# Nanobody mutations against a DUF995 domain-containing protein

Target, a DUF995 domain-containing protein from Hyphomicrobiales: MAWLKPSILLAATVGTLAAGTASAQTMTSPEIRATLEGNSISNEDEIQYFNPDGTTIYQKGSKSVSGRWRIDGYKLCSDVSTDVRLLDSGGKGKVWQCHAVMGDRKRIAFLIEGHAYSWTVSEGKKVR

Starting nanobody, numbered sequentially along the chain: QVQLVQSGGGLVQAGGSLRLSCAASVRLSSNYDMGWYRQAPGKQRELVADIFHDGSTKYADSGKGRFTISRDNAKNTVYLQMNRLKPEDTAVYYCHANQGLYYDDRAWGQGTQVTVSS

Modelled complex:
Amino acid sequence: MAWLKPSILLAATVGTLAAGTASAQTMTSPEIRATLEGNSISNEDEIQYFNPDGTTIYQKGSKSVSGRWRIDGYKLCSDVSTDVRLLDSGGKGKVWQCHAVMGDRKRIAFLIEGHAYSWTVSEGKKVR
Amino acid sequence: QVQLVQSGGGLVQAGGSLRLSCAASVRLSSNYDMGWYRQAPGKQRELVADIFHDGSTKYADSGKGRFTISRDNAKNTVYLQMNRLKPEDTAVYYCHANQGLYYDDRAWGQGTQVTVSS
């Protein structure tokens, strides 16, 4: 991320996340854990809860999928997520996918093949 | 479940143009990416073009400079404009729509035959 400039001086970029320019940088493993463990993320259609015991619940509409999550190599990994670009596998909920995370404790984005997919963070278990 | 309905294929002479359309059955959320793949007989399915939720695009080399992907979010429709068509563009073209994290929600269109004659 050096060319993205972890801008101590860029802490003033409005809409970026932490004073250390976290919006332009991926989160570290402790930051990811502090943000997600015991909490939920949501967007217009989806919600996911990250249980401290390493399990996770993903919901969309009436669909509910249980699985596992972990932090590995500064990435969030879950076996209920997959690479949206694969045609041949379909990525059924048993395939581990790991993505770098940007953002802060209120809003994150997963980086998937260079594209940011944004989610709002809510404290606690917000799945049914 | 999202259903995708395609139209716009057919037979065209080399050098001609076609515009493919693919409409979703319901409004798609702002996180949906859309795109086109194709499969010729005896070949693997290959990317043609993607358009991402942030508006950026990606093109396979085979159609770069000749094909243009676009979307109309108000109509939940993705388009593929194909110009200067060649016989090697002959294939079944499939649209898709997908949210980033969970591709088991990926939707595919029914397929549209494009045939380019010499």

All structures and outcomes here are a model's predictions, unverified by experiment.

## 1. S29K and K58E

With the starting nanobody as the reference, would you expect S29K and K58E to destabilise the complex?

Result: Yes, it is likely destabilised. The binder's Ser29, in CDR1, lies against target Glu44 and hydrogen-bonds to Asp45, while its Lys58 has no steady partner. Lysine might seem suited to that acidic loop, but the mutant cannot be placed reliably, so contacts offer no explanation.

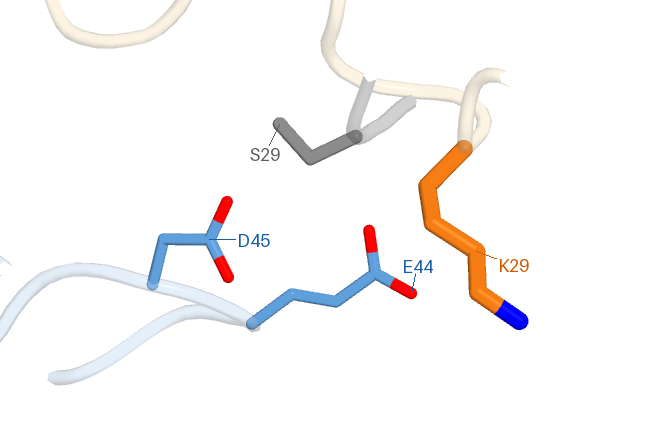
S29K near target Glu44 and Asp45, with the old side chain gray, the new orange and target residues blue. These views use one predicted model apiece and draw its polar contacts as dashes; the text goes by what most predictions agree on, which may be fewer bonds.

## 2. Q99E and R106K

Suppose Q99E and R106K are present in CDR3. Does the nanobody become a poorer binder?

Result: Yes, a poorer one is predicted, and its pose is uncertain. The binder's Gln99 hydrogen-bonds to target Lys60 but also rests on Glu46, which may repel a glutamate. Its Arg106 only grazes the target.

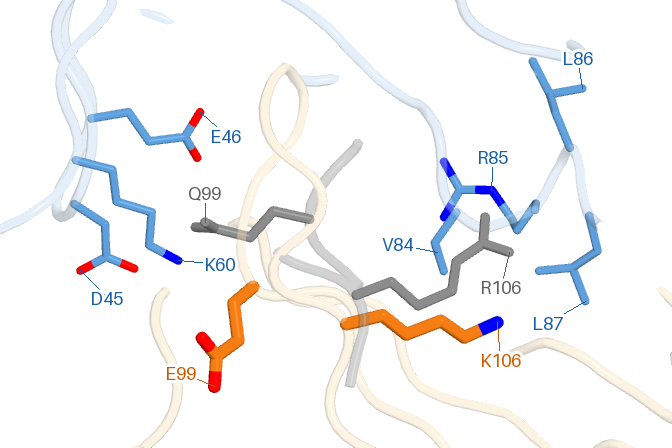
Q99E and R106K with target Asp45, Glu46, Lys60 and Val84 to Leu87.

## 3. S29G and Y103T

Are S29G and Y103T a good or bad idea for binding?

Result: A bad idea; predicted binding drops. No dependable pose emerges. Glycine removes the binder's Ser29 hydroxyl, and threonine removes the ring that meets target Asp83; either could matter.

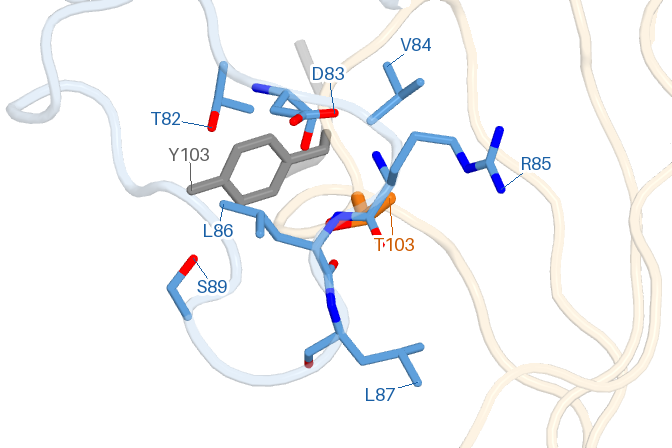
Y103T overlaid on the reference pose, near target Thr82 to Leu87.

## 4. S56T and K58D

Do S56T and K58D, in CDR2, make a better binder?

Result: No, the model expects a worse one. The binder's Ser56 only brushes target His115 and its Lys58 holds no lasting contact, so the old contacts do not explain this. The new ones are uncertain.

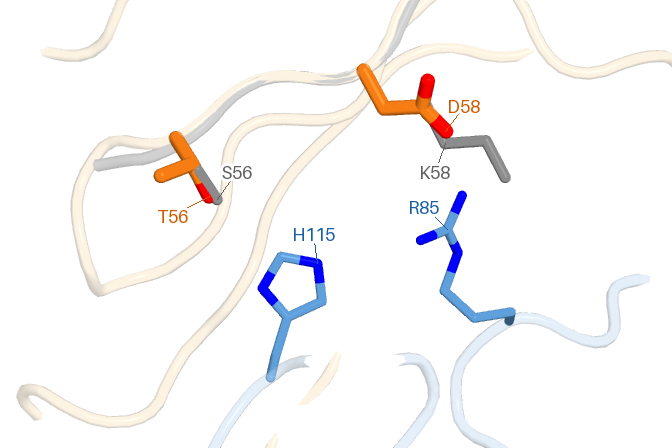
S56T and K58D overlaid on the reference pose, with target Arg85 and His115.

## 5. N31Q and Y102W

How does predicted affinity change with N31Q and Y102W?

Result: It rises sharply, and this mutant becomes the reference. Where the binder's Asn31 hardly reaches the target, the longer Gln31 lies on target Tyr117 and hydrogen-bonds to the Ser118 backbone.

In CDR3, Trp102 retains tyrosine's hydrogen bond to target Gln48 and its contacts with Tyr58 and Val80, and extends to Leu76, Cys77, Ser78, Gln97 and His99. The larger ring plausibly covers these strands better, though the credit cannot be divided between the mutations.

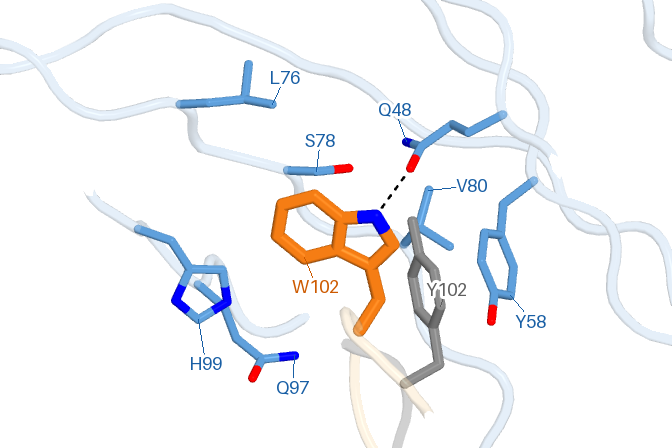
Y102W among target Gln48, Tyr58, Leu76, Ser78, Val80, Gln97 and His99.

## 6. S29G and Q99D

Would you expect S29G and Q99D to destabilise the complex?

Result: Yes, it is likely much less stable, with no trustworthy pose. The binder's Gln99 now rests on target Asp45, so aspartate may bring like charges together. Glycine again removes the Ser29 side chain from the same acidic loop.

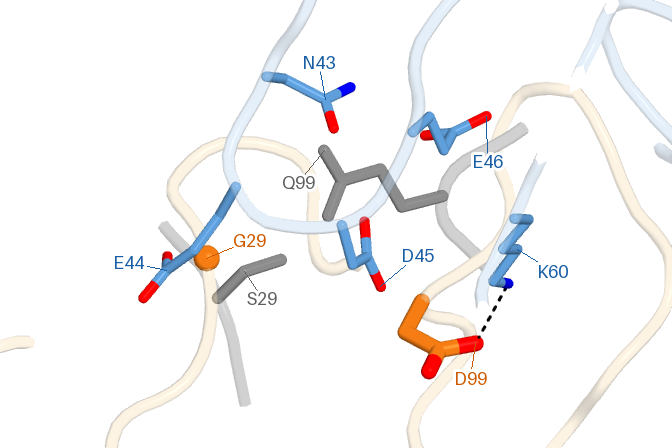
Q99D and S29G with target Asn43 to Glu46 and Lys60.

## 7. F52Q and D54Q

Suppose CDR2 carries F52Q and D54Q. Is the binder poorer?

Result: Yes, it is predicted to be far poorer. The binder's Phe52 lies against target His115, and its Asp54 hydrogen-bonds to that residue. Glutamines may replace neither ring nor carboxylate adequately, but the model cannot settle on a pose.

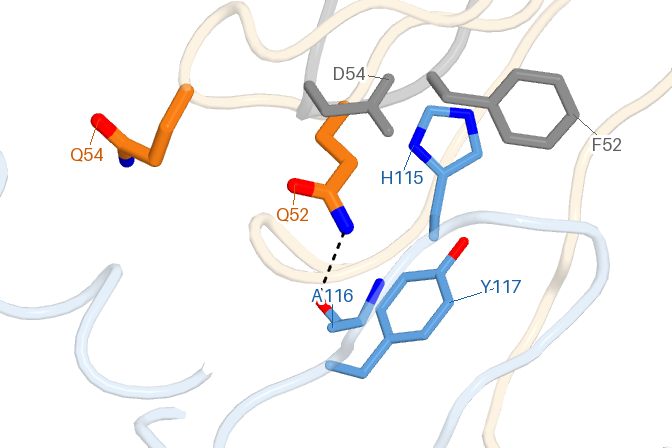
F52Q and D54Q beside target His115, Ala116 and Tyr117.

## 8. S56T and D105G

S56T with D105G: good or bad for binding?

Result: Bad; predicted binding drops steeply. In this reference, the binder's Ser56 hydrogen-bonds to target His115, which Thr56 only skims. Gly105 gives up aspartate's salt bridge to target Lys63. The binder's Ser30 and Asp54 also lose hydrogen bonds, so the cost may be spread over all three loops.

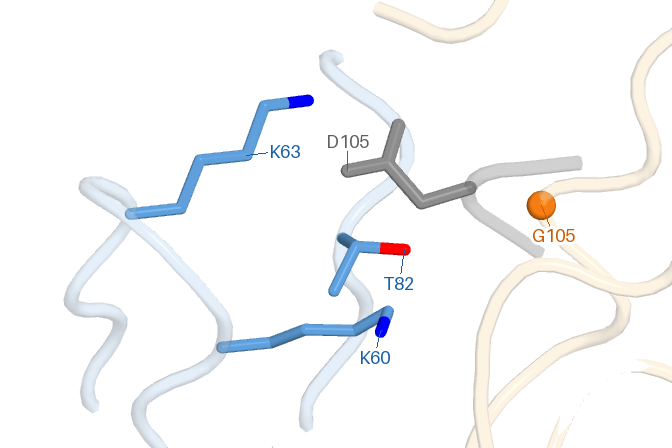
D105G near target Lys60, Lys63 and Thr82.

## 9. Q99V and Y103W

Do Q99V and Y103W make a better binder?

Result: Yes, they are predicted to, and this mutant becomes the reference. The binder's Val99 keeps glutamine's contact with target Asp45 and its backbone hydrogen bond to Lys60, suggesting that a polar side chain is unnecessary here.

The binder's Tyr103 scarcely meets the target, whereas Trp103 nestles against target Tyr58, Lys60, Lys63, Val65 and Leu87 and hydrogen-bonds to the Val80 backbone. Indole suits such nonpolar groups and lysine stems. This may outweigh the lost salt bridge from binder Asp105 to target Lys63, though neither mutation is tested alone.

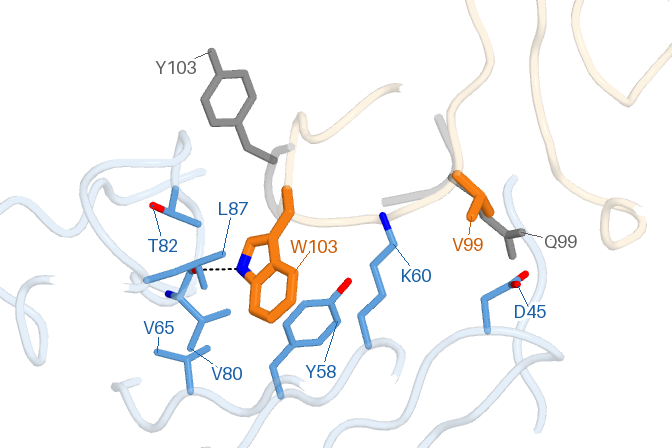
Y103W and Q99V with target Asp45, Tyr58, Lys60, Val65, Val80 and Leu87.

## 10. S56Y and L101F

What happens to predicted affinity with S56Y and L101F?

Result: It falls sharply. The binder's Tyr56 touches target His115 without serine's hydrogen bond. Its Phe101 keeps leucine's contacts with target His99, Phe110 and Trp119 and adds Ile112 and Tyr117. However, the pose shifts and the binder's Ser29 and Val99 lose their hold on target Asp45, so the added bulk may displace the nanobody.

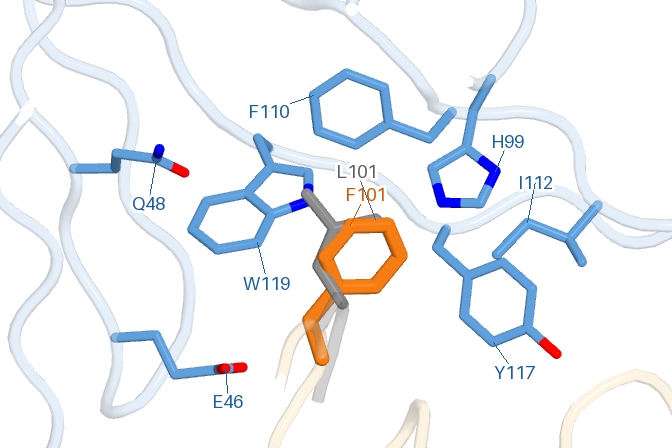
L101F among target His99, Phe110, Ile112, Tyr117 and Trp119.

## 11. H53F and W103I

Are H53F and W103I likely to destabilise the complex?

Result: Yes, the model expects severe destabilisation and finds no convincing pose. The binder's His53 rests on target Tyr117 and hydrogen-bonds to the Ala116 backbone. Phenylalanine has no ring nitrogen for such a bond, and isoleucine lacks both the breadth and the NH donor of tryptophan.

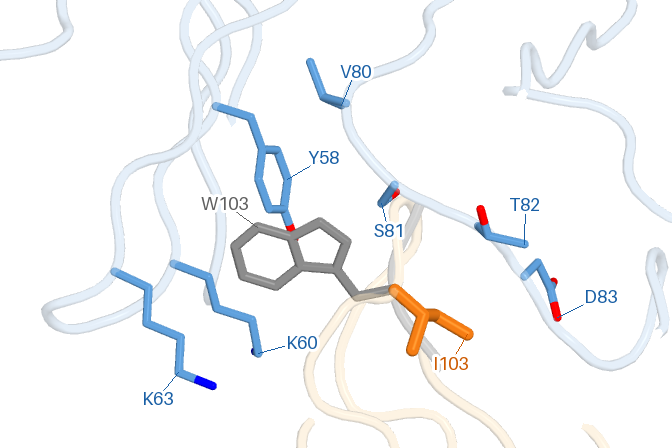
W103I near target Tyr58, Lys60, Lys63 and Val80 to Asp83.

## 12. V99D and W103S

Suppose V99D and W103S are introduced. Does the binder become poorer?

Result: Yes, much poorer in the model. The binder's Asp99 keeps the backbone bond to target Lys60 but leaves Asp45, consistent with repulsion. Its Ser103 retains none of tryptophan's contacts, and the pose shifts.

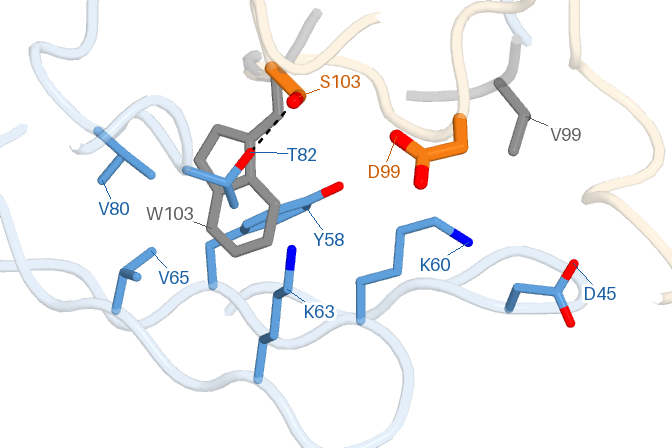
W103S and V99D with target Asp45, Tyr58, Lys60, Lys63, Val65 and Val80.

## 13. V99D and D104S

Is pairing V99D with D104S a good or bad idea?

Result: A bad one; computed binding drops heavily and the pose is unresolved. The binder's Asp104 only grazes target Thr82, so suspicion falls on the new charge at position 99, beside target Asp45.

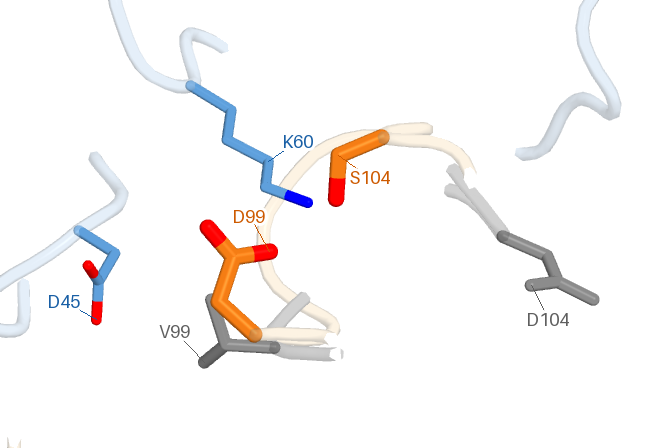
V99D and D104S overlaid on the reference pose, with target Asp45 and Lys60.

## 14. L101F and W103S

Do L101F and W103S improve the binder?

Result: No, it is predicted to be far worse, and it adopts a different pose. The binder's Phe101 again reaches target Ile112 and Tyr117, while its Ser103 trades tryptophan's broad contact for a hydrogen bond to target Asp83. That is probably poor compensation, although either mutation could drive the rearrangement.

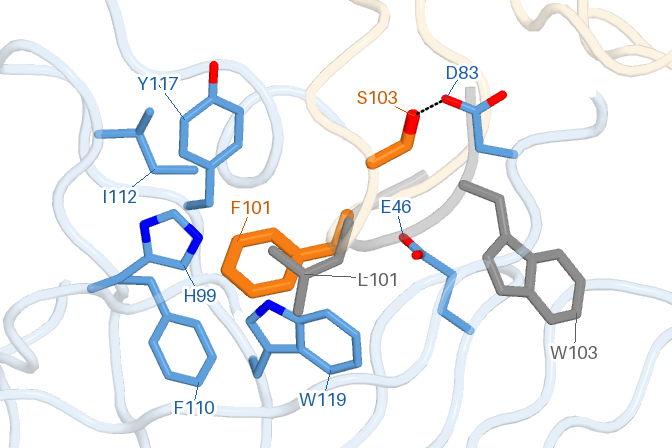
L101F and W103S with target Asp83, His99, Phe110, Ile112, Tyr117 and Trp119.

## 15. S56Y and V99D

How does predicted affinity respond to S56Y and V99D?

Result: It falls steeply, and the placement is unreliable. Tyrosine may be too long to reproduce the bond from binder Ser56 to target His115, and aspartate again replaces a neutral neighbour of target Asp45.

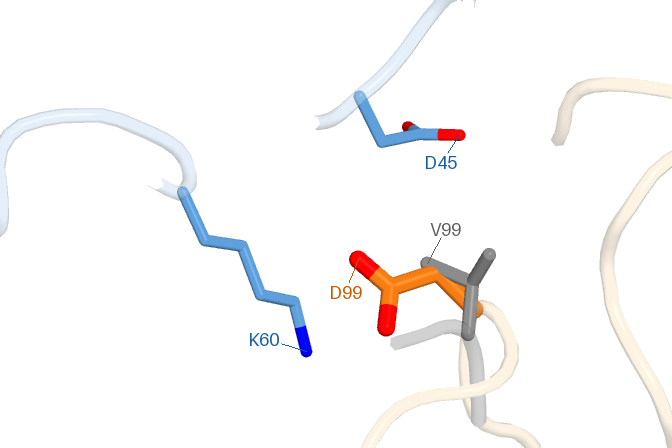
V99D overlaid on the reference pose, near target Asp45 and Lys60.

## 16. S29A and V99Y

Would you expect S29A and V99Y to destabilise the complex?

Result: Yes, a large destabilisation is predicted. The binder's Ala29 still touches target Glu44 but loses the hydrogen bond to Asp45. Its Tyr99 leans on target Lys60 instead of Asp45. The ring may crowd its neighbours, since binder Trp103 loses contact with that lysine and Asp105 loses its salt bridge to it.

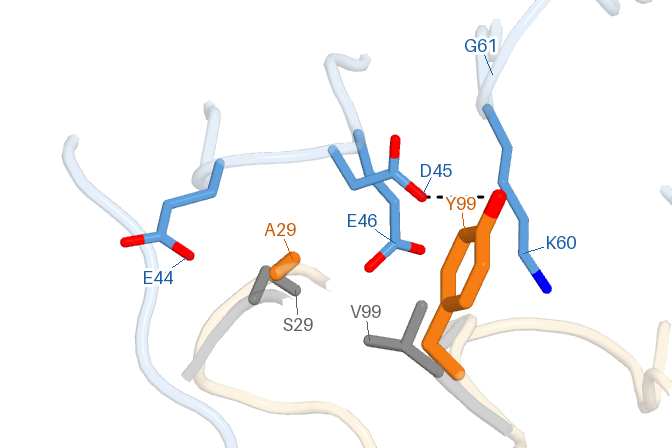
V99Y and S29A with target Glu44, Asp45, Glu46 and Lys60.

## 17. D33V and F52R

Suppose the nanobody carries D33V and F52R. Is it a poorer binder?

Result: Yes, a much poorer one is expected, with no credible pose. Valine cannot make the side-chain hydrogen bond from binder Asp33 to target Tyr117, and arginine puts a flexible, charged group where a ring meets target His115.

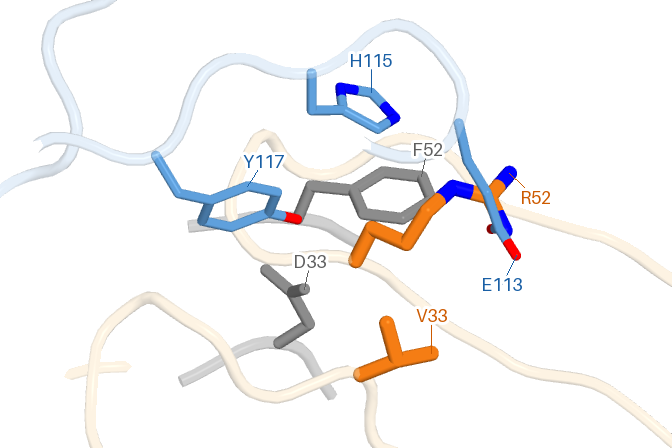
F52R and D33V near target Glu113, His115 and Tyr117.

## 18. D33Q and F52V

Are D33Q and F52V good or bad for binding?

Result: Bad; modelled binding drops greatly. The binder's Val52 still touches target His115, but its Gln33 leaves Tyr117 and only brushes Glu113. The pose shifts, and binder Gln31 and His53 lose contacts on the same strand, suggesting that these residues support one another.

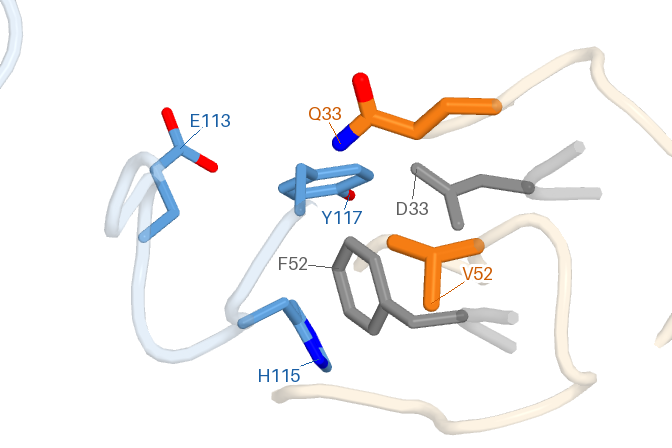
D33Q and F52V near target Glu113, His115 and Tyr117.

## The best design

Mutant 9 is the best overall, carrying N31Q, Q99V, Y102W and Y103W. It is predicted to bind far better than the starting nanobody, with moderate confidence in the modelled interface.

Its sequence: QVQLVQSGGGLVQAGGSLRLSCAASVRLSSQYDMGWYRQAPGKQRELVADIFHDGSTKYADSGKGRFTISRDNAKNTVYLQMNRLKPEDTAVYYCHANVGLWWDDRAWGQGTQVTVSS

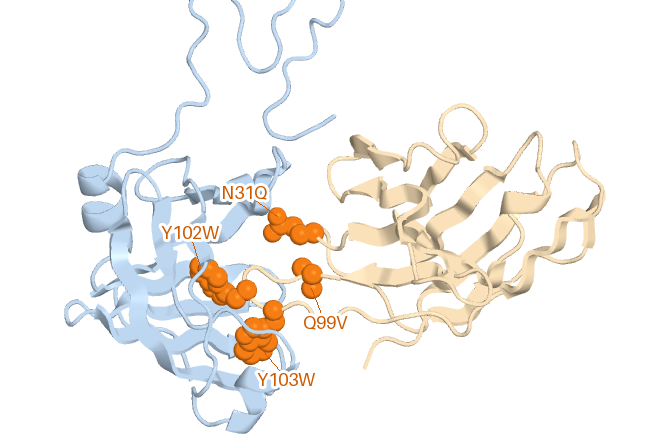
The final complex, target pale blue and binder pale orange, with side chains that differ from the start as orange spheres.

## What this target wants

Because mutations come in pairs, individual preferences remain inferences. In CDR3, the predictions favor tryptophans at 102 and 103, covering the surface around target Tyr58 and Val80. They also favor leucine at 101 against target Phe110 and Trp119, a compact neutral residue at 99, and Asp105 paired with target Lys60.

In CDR1 and CDR2, they favor hydrogen bonding from binder Ser29 and Ser30 to target Glu44 and Asp45. The target strand from His115 to Ser118 is held by the binder's polar Gln31, Asp33, His53, Asp54 and Ser56, together with the Phe52 ring.

The predictions argue against an acid or tyrosine at binder position 99, phenylalanine at 101, small side chains at 103, and replacing Ser29, Asp33, Phe52 or Ser56. Extra bulk appears useful only where the other contacts can largely stay in place.